Researcher: The target is an N-acetyltransferase domain-containing protein from Nostocales: MIEIKPLSKQTLTAAIDLADKVFQYQRWWEKASWVFQLSLIHGYFPKLLLGLLGISWCHYWVAVNEKADVLGITGLYTRSGNSETYWLGWTCVNPEARGQGIGAKLVDFVISQAKNSGANYLKLYTSDLPDNAIARQLYERRGFELVQQVLQKHKQTTFNILYYQLPLK

The starting antibody Fv, numbered sequentially along its heavy (HC) and light (LC) chains, is: VH: EVQLVESGGGLVQPGGSLRLSCAASGYTSSVYYNNWVRQAPGKGLEWVGMINNKSGNIRYNQKFKDRFTISVDKSKNTLYLQMNSLRAEDTAVYYCARYEITSSGSSLDYWGQGTLVTVSS VL: DIQMTQSPSSLSASVGDRVTITCRASKTIDFFLAWYQQKPGKAPKLLIYSASYLQSGVPSRFSGSGSGTDFTLTISSLQPEDFATYYCQQYDSDPVTFGQGTKVEIK

Here is the predicted structure of the unmutated complex.
């Protein structure tokens, strides 16, 4: 029994730990610890800090079991200056909980949230590295279309960052 | 390698219809988008719409959606633009353009020569 | 719709000059921006994609920079074949939109 709930103070640490386990390459301004913490604090100053990161709005959710274990994360955000396009971010499933359809449930949930909020597009980026192959298939089955590739070099590894888009209207 | 050739332009009365064709040659296994883009005389470029070769999904500039229809005949490797209820402001050169998604290029990297549509009252 | 505003609308320059054209988007488009060159009677030709990547076969004197809302095309040393009209184009959101163009003329 899997429930999708808003990220909360009770689940924050587990969500950060899971995101850090899955996303080992995080830039300091994109770190899950920053973004998740700021998303839970209301007021002028946290909004200003998110704006400096280029984020005008963000909302995160966790998938939990009946024991309150965090099995997955997903989220939506908007970039400063474009409130009509939502981005899917920080979507991952605990490796030990894979094979239960949690990823699909999380993606379907945020697609529904973006539609209900009136977004024109839902976008995401991923990579062509083998570790992301299952995620890419999941997005494509939901109607996301590849719109851009950007070549990246990191030490001895060359790969592409892949940009996907789902029109919602 | 990829070559695009438009045809079907000409003079048409306001309220009339016209179907443009874009014959493609040269093949790739890449994901690509076939686009229609127009340019009125002395003016800039305006996107009409596109179709994804893998999914078959069509996206339109909403300005044209009620009058223009994009289709493809895969057996002839030909893209079509059906234009109905034409107006004087539709007078333009119409280009087909292809946007191939590869590591070496990812925007409108192939263009045809264009075909002129003149809507004269 | 995302409006793309180019500056200047036209400019005059001499062979060898450094030419800079700017493009501003009305909303952030991240790096989903392309630059095109168009000569009279010809189809546009892609120069730059993803804001800063040079298309294959385009001379290295062309470069692009910027992200978000403010973008720049630079020609480091203008050549006779570079006199043309230049367009920026966003492909972040439908409808795909182009700037109004910048005409580069010989002085």
């Amino acid at each position: 029994m899997i429930e999708i709930k808003p990220l909360s103070k009770q689940t924050l640490t587990a969500a950060i730990d899971l995101a850090d386990k899955v996303f080992q390459y995080q830039r300091w301004w994109e770190k899950a610890s920053w973004v998740f913490q700021l998303s839970l604090i209301h007021g002028y100053f946290p909004k200003l800090l998110l704006g400096l990161l280029g984020i005008s709005w963000c909302h995160y959710w966790v998938a939990v079991n009946e024991k309150a274990d965090v099995l997955g994360i997903t989220g939506l955000y908007t970039r400063s200056g474009n409130s009509e396009t939502y981005w899917l971010g920080w979507t991952c499933v605990n490796p030990e909980a894979r094979g239960q359809g949690i990823g699909a449930k999380l993606v379907d949930f945020v697609i529904s949230q973006a539609k209900n909020s009136g977004a024109n597009y839902l976008k995401l980026y991923t990579s062509d590295l083998p570790d992301n192959a299952i995620a890419r298939q999941l997005y494509e089955r939901r109607g996301f279309e590849l719109v851009q590739q950007v070549l990246q070099k990191h030490k001895q590894t060359t790969f592409n960052i892949l940009y996907y888009q789902l029109p919602l209207k | 390698e990829v070559q695009l050739v438009e045809s079907g332009g000409g003079l048409v009365q306001p309220g009339g219809s016209l179907r443009l064709s874009c014959a493609a040659s040269g093949y790739t296994s890449s994901v690509y988008y076939n686009n229609w883009v127009r340019q009125a005389p002395g003016k800039g470029l305006e996107w009409v719409g596109m179709i994804n070769n893998k999914s078959g999904n069509i996206r339109y500039n909403q300005k044209f959606k009620d009058r223009f229809t994009i289709s493809v005949d895969k057996s002839k490797n030909t893209l079509y633009l059906q234009m109905n209820s034409l107006r004087a402001e539709d007078t333009a050169v119409y280009y087909c353009a292809r946007y191939e998604i590869t590591s070496s290029g990812s925007s409108l990297d192939y263009w045809g020569q264009g075909t002129l549509v003149t809507v004269s009252s | 719709d995302i409006q793309m505003t180019q500056s200047p609308s036209s400019l005059s320059a001499s062979v060898g000059d450094r030419v800079t054209i700017t493009c501003r988007a009305s909303k952030t488009i991240d790096f989903f921006l392309a630059w095109y060159q168009q000569k009279p009677g010809k189809a546009p030709k892609l120069l730059i994609y993803s804001a800063s990547y040079l298309q294959s076969g385009v001379p290295s004197r062309f470069s692009g920079s910027g992200s978000g809302t403010d973008f720049t095309l630079t020609i480091s040393s203008l050549q006779p074949e570079d006199f043309a009209t230049y367009y920026c184009q966003q492909y972040d959101s439908d409808p795909v939109t182009f700037g109004q163009g910048t005409k580069v003329e010989i002085k």

Modeller: All structures, and all verdicts on how a change affects binding, are computed rather than measured.

Researcher: The first step puts methionine in place of LC Tyr53, which rests against target Val150. What happens?

Modeller: Predicted stability is about the same, so the starting design remains the incumbent. Methionine makes no lasting contact, and LC Ser50 loses its hydrogen bond to target Gln148. The ring's contact with Val150 seems to contribute little here.

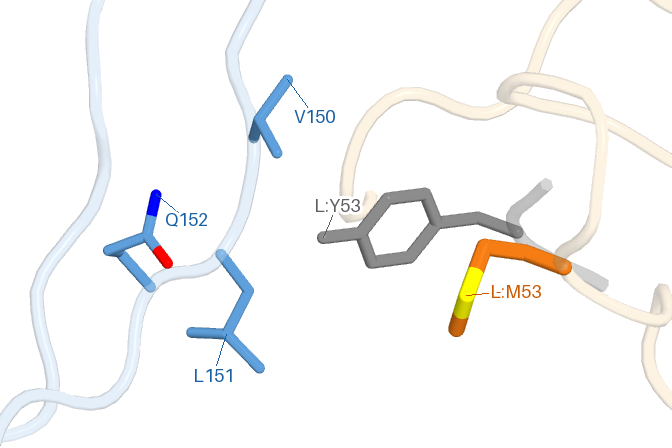
Methionine in place of LC Tyr53 near target Val150, Leu151 and Gln152, with the old side chain gray, the new one orange and target residues blue. These views use one predicted model apiece and draw its polar contacts as dashes; a bond that most other predictions lack is treated as absent in the text.

Researcher: What about aspartate in place of HC Ser107, a CDR-H3 residue with no consistent target contact?

Modeller: That is predicted to stabilize the complex, and it joins the incumbent. Aspartate hydrogen-bonds to target Gln148 and Gln149, probably because its carboxylate reaches farther than serine's hydroxyl and suits their amide donors. HC Tyr99 switches its hydrogen bond from the target's Val147 backbone to Gln148, which LC Ser50 releases.

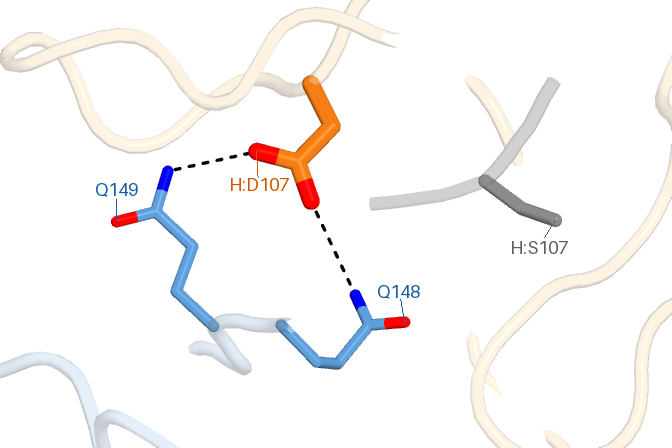
Aspartate in place of HC Ser107 beside target Gln148 and Gln149, with the old binder laid onto the new pose.

Researcher: Next come asparagine in place of LC Lys27 and arginine in place of LC Tyr91. The lysine forms a salt bridge with target Glu84, while the tyrosine lies against target Gln148 and hydrogen-bonds to it.

Modeller: The pair is predicted to destabilize the complex and is dropped. Arginine bonds to target Gln148 and the Val147 backbone, but asparagine only grazes Glu84, and HC Tyr99 and Asp107 lose their bonds to Gln148. The cost could lie in the missing salt bridge, the missing ring or the disturbed neighbours.

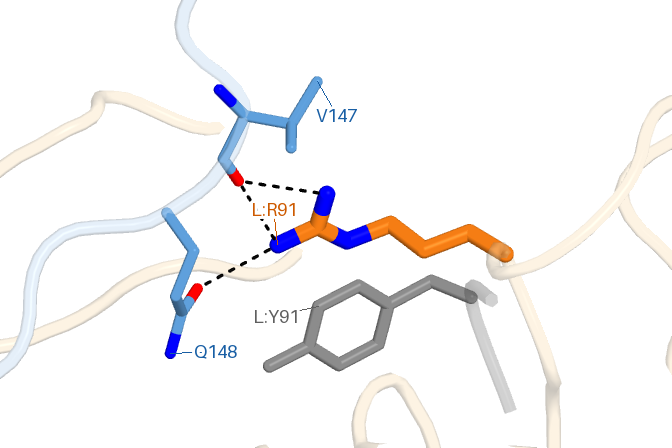
Arginine in place of LC Tyr91, with target Val147 and Gln148.

Researcher: And histidine in place of HC Tyr99, with serine in place of HC Thr102? The tyrosine hydrogen-bonds to target Gln148, and the threonine's backbone to target Gln149.

Modeller: Modelled stability hardly moves, and the incumbent stays. Serine keeps the backbone bond, which presumably has no need of threonine's methyl group. Histidine merely brushes target Val147, and neither it nor HC Asp107 bonds to Gln148, suggesting those bonds are dispensable.

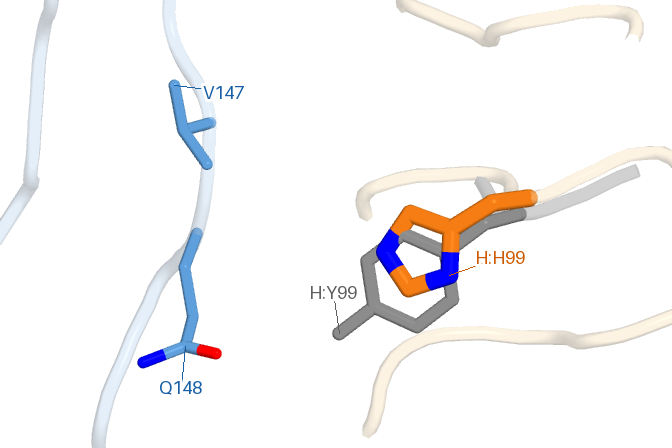
Histidine in place of HC Tyr99, with target Val147 and Gln148.

Researcher: What does glutamate in place of LC Asp92 do? The aspartate holds target Lys123 through a salt bridge and a backbone hydrogen bond.

Modeller: It is predicted to be neutral and is not kept. The longer side chain preserves both links and adds hydrogen bonds to target Asn82 and Thr85, while HC Tyr99 and Asp107 lose theirs to target Gln148. The new bonds may do little more than replace bonds to water.

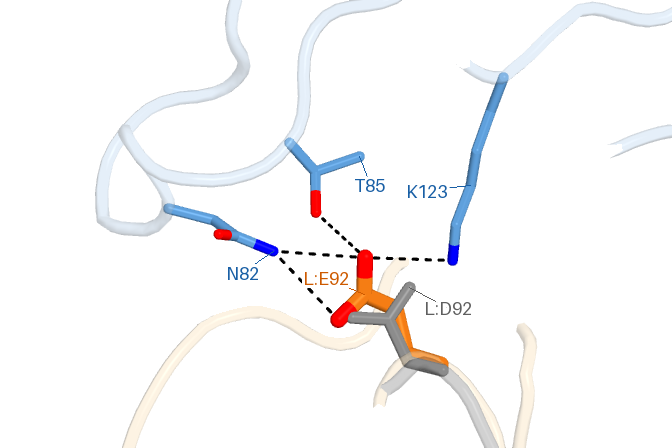
Glutamate in place of LC Asp92, with target Asn82, Thr85 and Lys123.

Researcher: Take phenylalanine in place of HC Gly105 and serine in place of LC Thr28. The glycine skims target Gln149 and Asn160; the threonine sits against target Gly81 and Asn82, its backbone bonding to the latter.

Modeller: Together they are predicted to stabilize the complex, and both carry forward. Phenylalanine nestles against target Leu151, Thr158, Phe159 and Asn160, and the HC Ser104 backbone gains a bond to Gln149. Serine retains threonine's contacts. Surface buried by the ring is a plausible reason, though neither change appears alone.

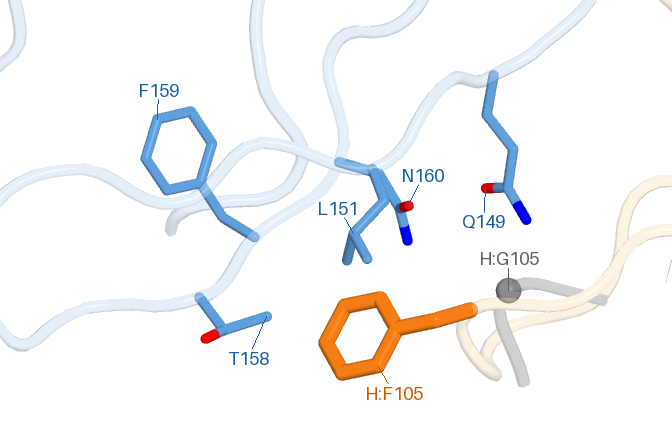
Phenylalanine in place of HC Gly105, with target Gln149, Leu151, Thr158, Phe159 and Asn160.

Researcher: How about leucine in place of LC Phe32, whose ring lies among target Trp87, Lys123 and Gln148?

Modeller: Leucine is predicted to destabilize the complex severely, so phenylalanine stays. No reliable binding arrangement emerges, leaving the new contacts unknown. A smaller, branched side chain probably cannot fill the space as a flat ring does.

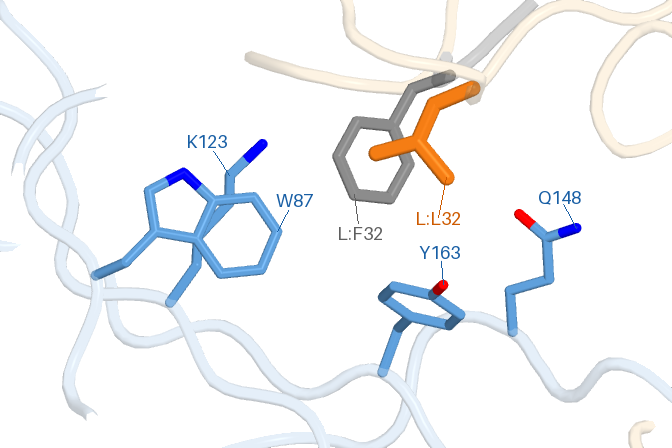
Leucine in place of LC Phe32, with target Trp87, Lys123, Gln148 and Tyr163.

Researcher: And isoleucine in place of that same LC Phe32, plus leucine in place of LC Tyr53, which touches target Val150?

Modeller: A large destabilization is predicted, and both are discarded. Again the antibody cannot be placed with confidence. The preceding step makes loss of the Phe32 ring the likelier cause, although the leucine may contribute.

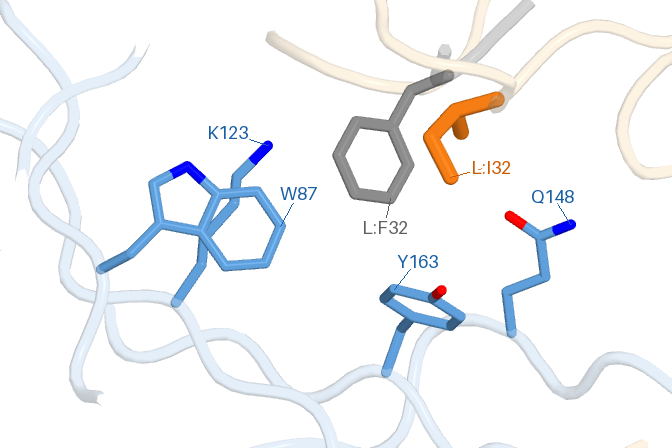
Isoleucine in place of LC Phe32, with target Trp87, Lys123, Gln148 and Tyr163.

Researcher: What follows from tyrosine in place of HC Asn52, which leans on target Glu145 from CDR-H2?

Modeller: Computed stability is essentially unchanged, so the incumbent stands. Tyrosine keeps that contact and hydrogen-bonds to the target's Leu146 backbone. HC Arg59 gains a salt bridge to Glu145 as HC Ser55 loses its hydrogen bond there, so gains and losses may cancel.

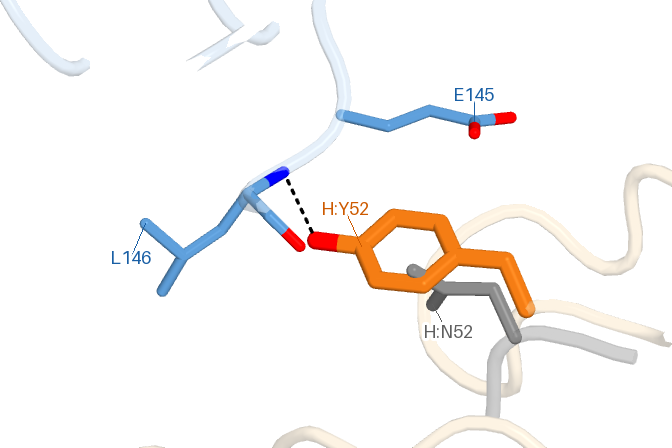
Tyrosine in place of HC Asn52, with target Glu145 and Leu146.

Researcher: Now glycine returns in place of HC Phe105, with tyrosine in place of LC Asp94. The phenylalanine covers the target patch around Leu151 and Phe159, and the aspartate's backbone bonds to target Tyr121.

Modeller: This combination is predicted to stabilize the complex and becomes the incumbent. Tyrosine keeps the backbone bond and adds a hydrogen bond to target Gln165, while HC Tyr33 and Arg59 settle against target Val147 and Pro167, respectively. Glycine largely gives up the patch. The gains may outweigh that loss, but the two effects cannot be separated.

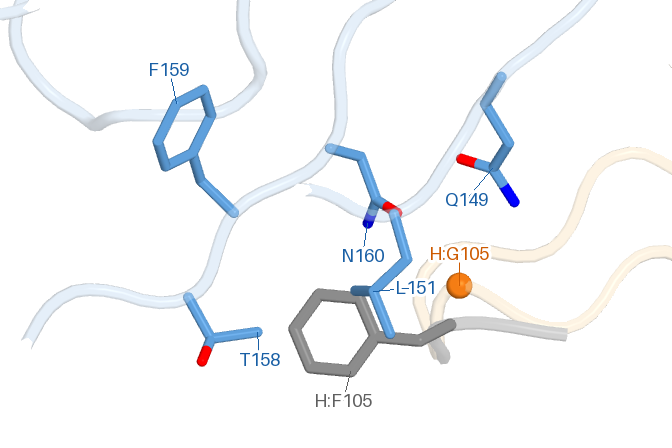
Glycine in place of HC Phe105, with target Gln149, Leu151, Thr158, Phe159 and Asn160.

Researcher: Consider histidine in place of LC Tyr49, in the framework, and aspartate in place of LC Tyr91. Both rings press against target Gln148, and Tyr91 also hydrogen-bonds to it.

Modeller: The prediction is a destabilized complex, so both tyrosines remain. Histidine scarcely reaches Gln148, aspartate finds no lasting partner, and HC Asn52 and Ser55 lose their packing against target Glu145. The smaller side chains probably leave Gln148 less well enclosed.

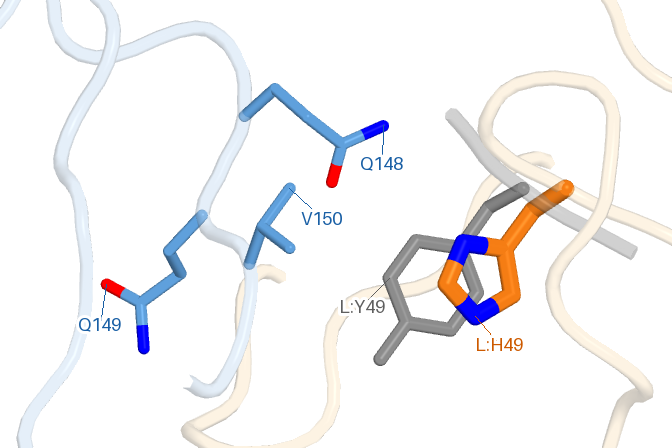
Histidine in place of LC Tyr49, with target Gln148, Gln149 and Val150.

Researcher: What does tyrosine in place of HC Asn52 do in the present incumbent, where the asparagine still touches target Glu145?

Modeller: Here it is predicted to stabilize the complex, and it is kept. As before, it bonds to the target's Leu146 backbone, HC Arg59 gains its salt bridge and HC Ser55 loses its bond. This time HC Val31 also meets Leu146. The background now has HC Gly105 and LC Tyr94, which may seat the ring better, but such similar contacts do not fully explain the difference.

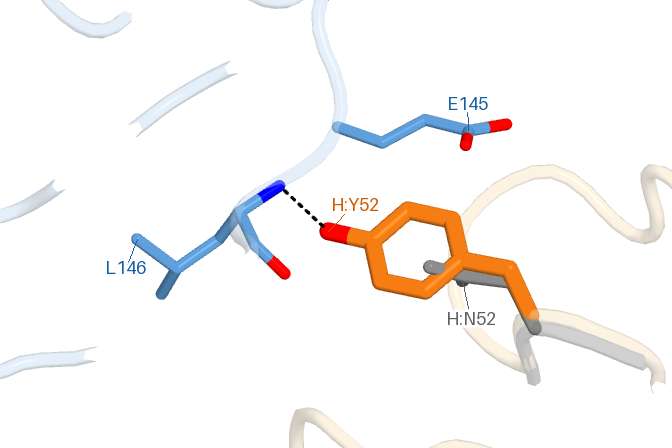
Tyrosine in place of HC Asn52, beside target Glu145 and Leu146.

Researcher: And glutamate in place of LC Asp92 in this background, with the aspartate still paired to target Lys123?

Modeller: Predicted stability stays level, and the change is set aside. Glutamate again keeps Lys123 and reaches target Asn82 and Thr85, apparently for little net gain.

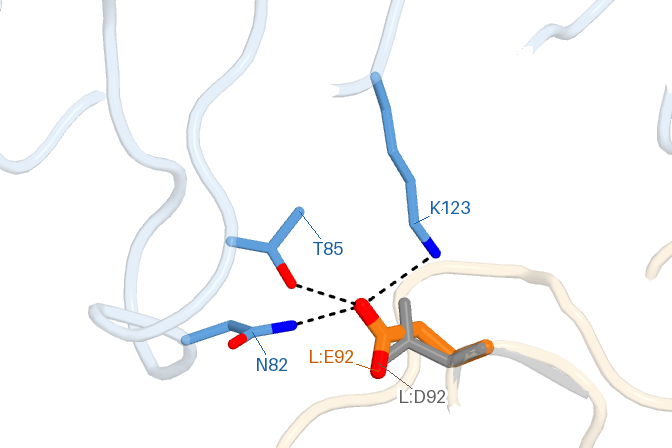
Glutamate in place of LC Asp92, beside target Asn82, Thr85 and Lys123.

Researcher: Suppose glutamate in place of LC Asp92 comes with tyrosine in place of LC Asp30 and leucine in place of LC Phe31. Asp92 holds target Lys123, Asp30 only grazes target Arg79, Asn82 and Trp87, and Phe31 rests on target Tyr163.

Modeller: The trio is predicted to stabilize the complex and enters the incumbent. Tyrosine lies against Arg79 and Trp87, leucine hardly reaches Tyr163, and glutamate repeats its earlier bonds. LC Ser28 gains a backbone-to-backbone bond with target Gly81. Since glutamate alone is neutral, the new ring is a plausible contributor, as aromatic faces suit arginine and tryptophan, but its effect is not isolated.

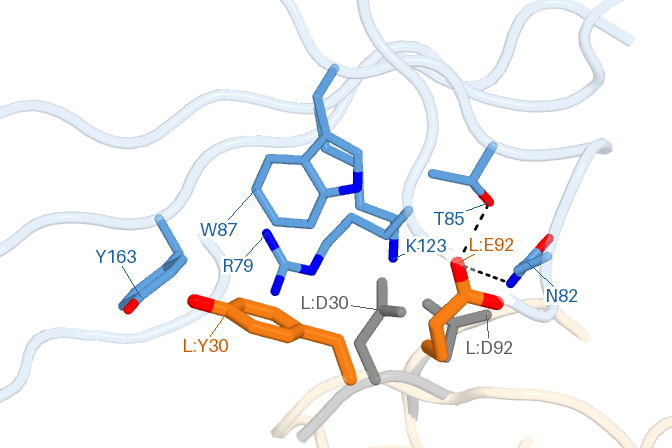
Glutamate in place of LC Asp92 and tyrosine in place of LC Asp30, with target Arg79, Asn82, Thr85, Trp87, Lys123 and Tyr163.

Researcher: Which design is best overall?

Modeller: This incumbent, predicted to form a far more stable complex than the start. It carries HC Tyr52 and Asp107 with LC Ser28, Tyr30, Leu31, Glu92 and Tyr94: VH: EVQLVESGGGLVQPGGSLRLSCAASGYTSSVYYNNWVRQAPGKGLEWVGMIYNKSGNIRYNQKFKDRFTISVDKSKNTLYLQMNSLRAEDTAVYYCARYEITSSGSDLDYWGQGTLVTVSS VL: DIQMTQSPSSLSASVGDRVTITCRASKSIYLFLAWYQQKPGKAPKLLIYSASYLQSGVPSRFSGSGSGTDFTLTISSLQPEDFATYYCQQYESYPVTFGQGTKVEIK

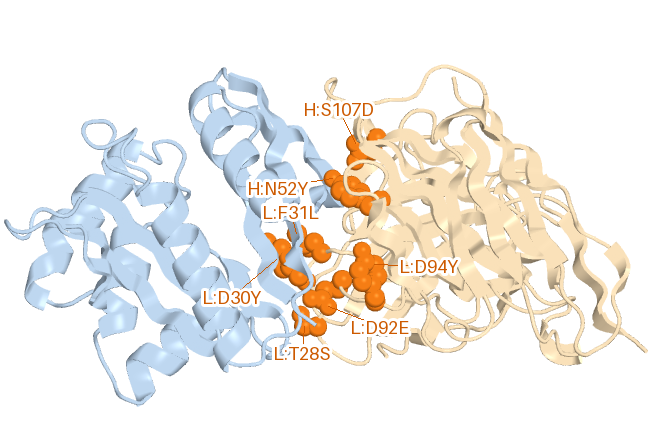
The whole final complex, with the target pale blue, the binder pale orange and side chains that differ from the start as orange spheres.

Researcher: What does this target want from a binder?

Modeller: The predictions favor packing and hydrogen bonds along the target strand from Glu145 to Gln152. That means tyrosines at HC 33 and 52 for the Leu146 backbone, arginine at HC 59 for Glu145, a hydrophobic side chain at HC 101, and aspartate at HC 107 for Gln149.

On the light chain, they favor phenylalanine at LC 32 against target Trp87 and Lys123, an acid at LC 92 for that lysine, and tyrosines at LC 49 and 91 near target Gln148. Tyrosines at LC 30 and 94 are supported only in combination with other changes. Above all, the predictions argue against an aliphatic replacement for LC Phe32. They also disfavor either charge at LC 91, though that evidence comes from paired changes.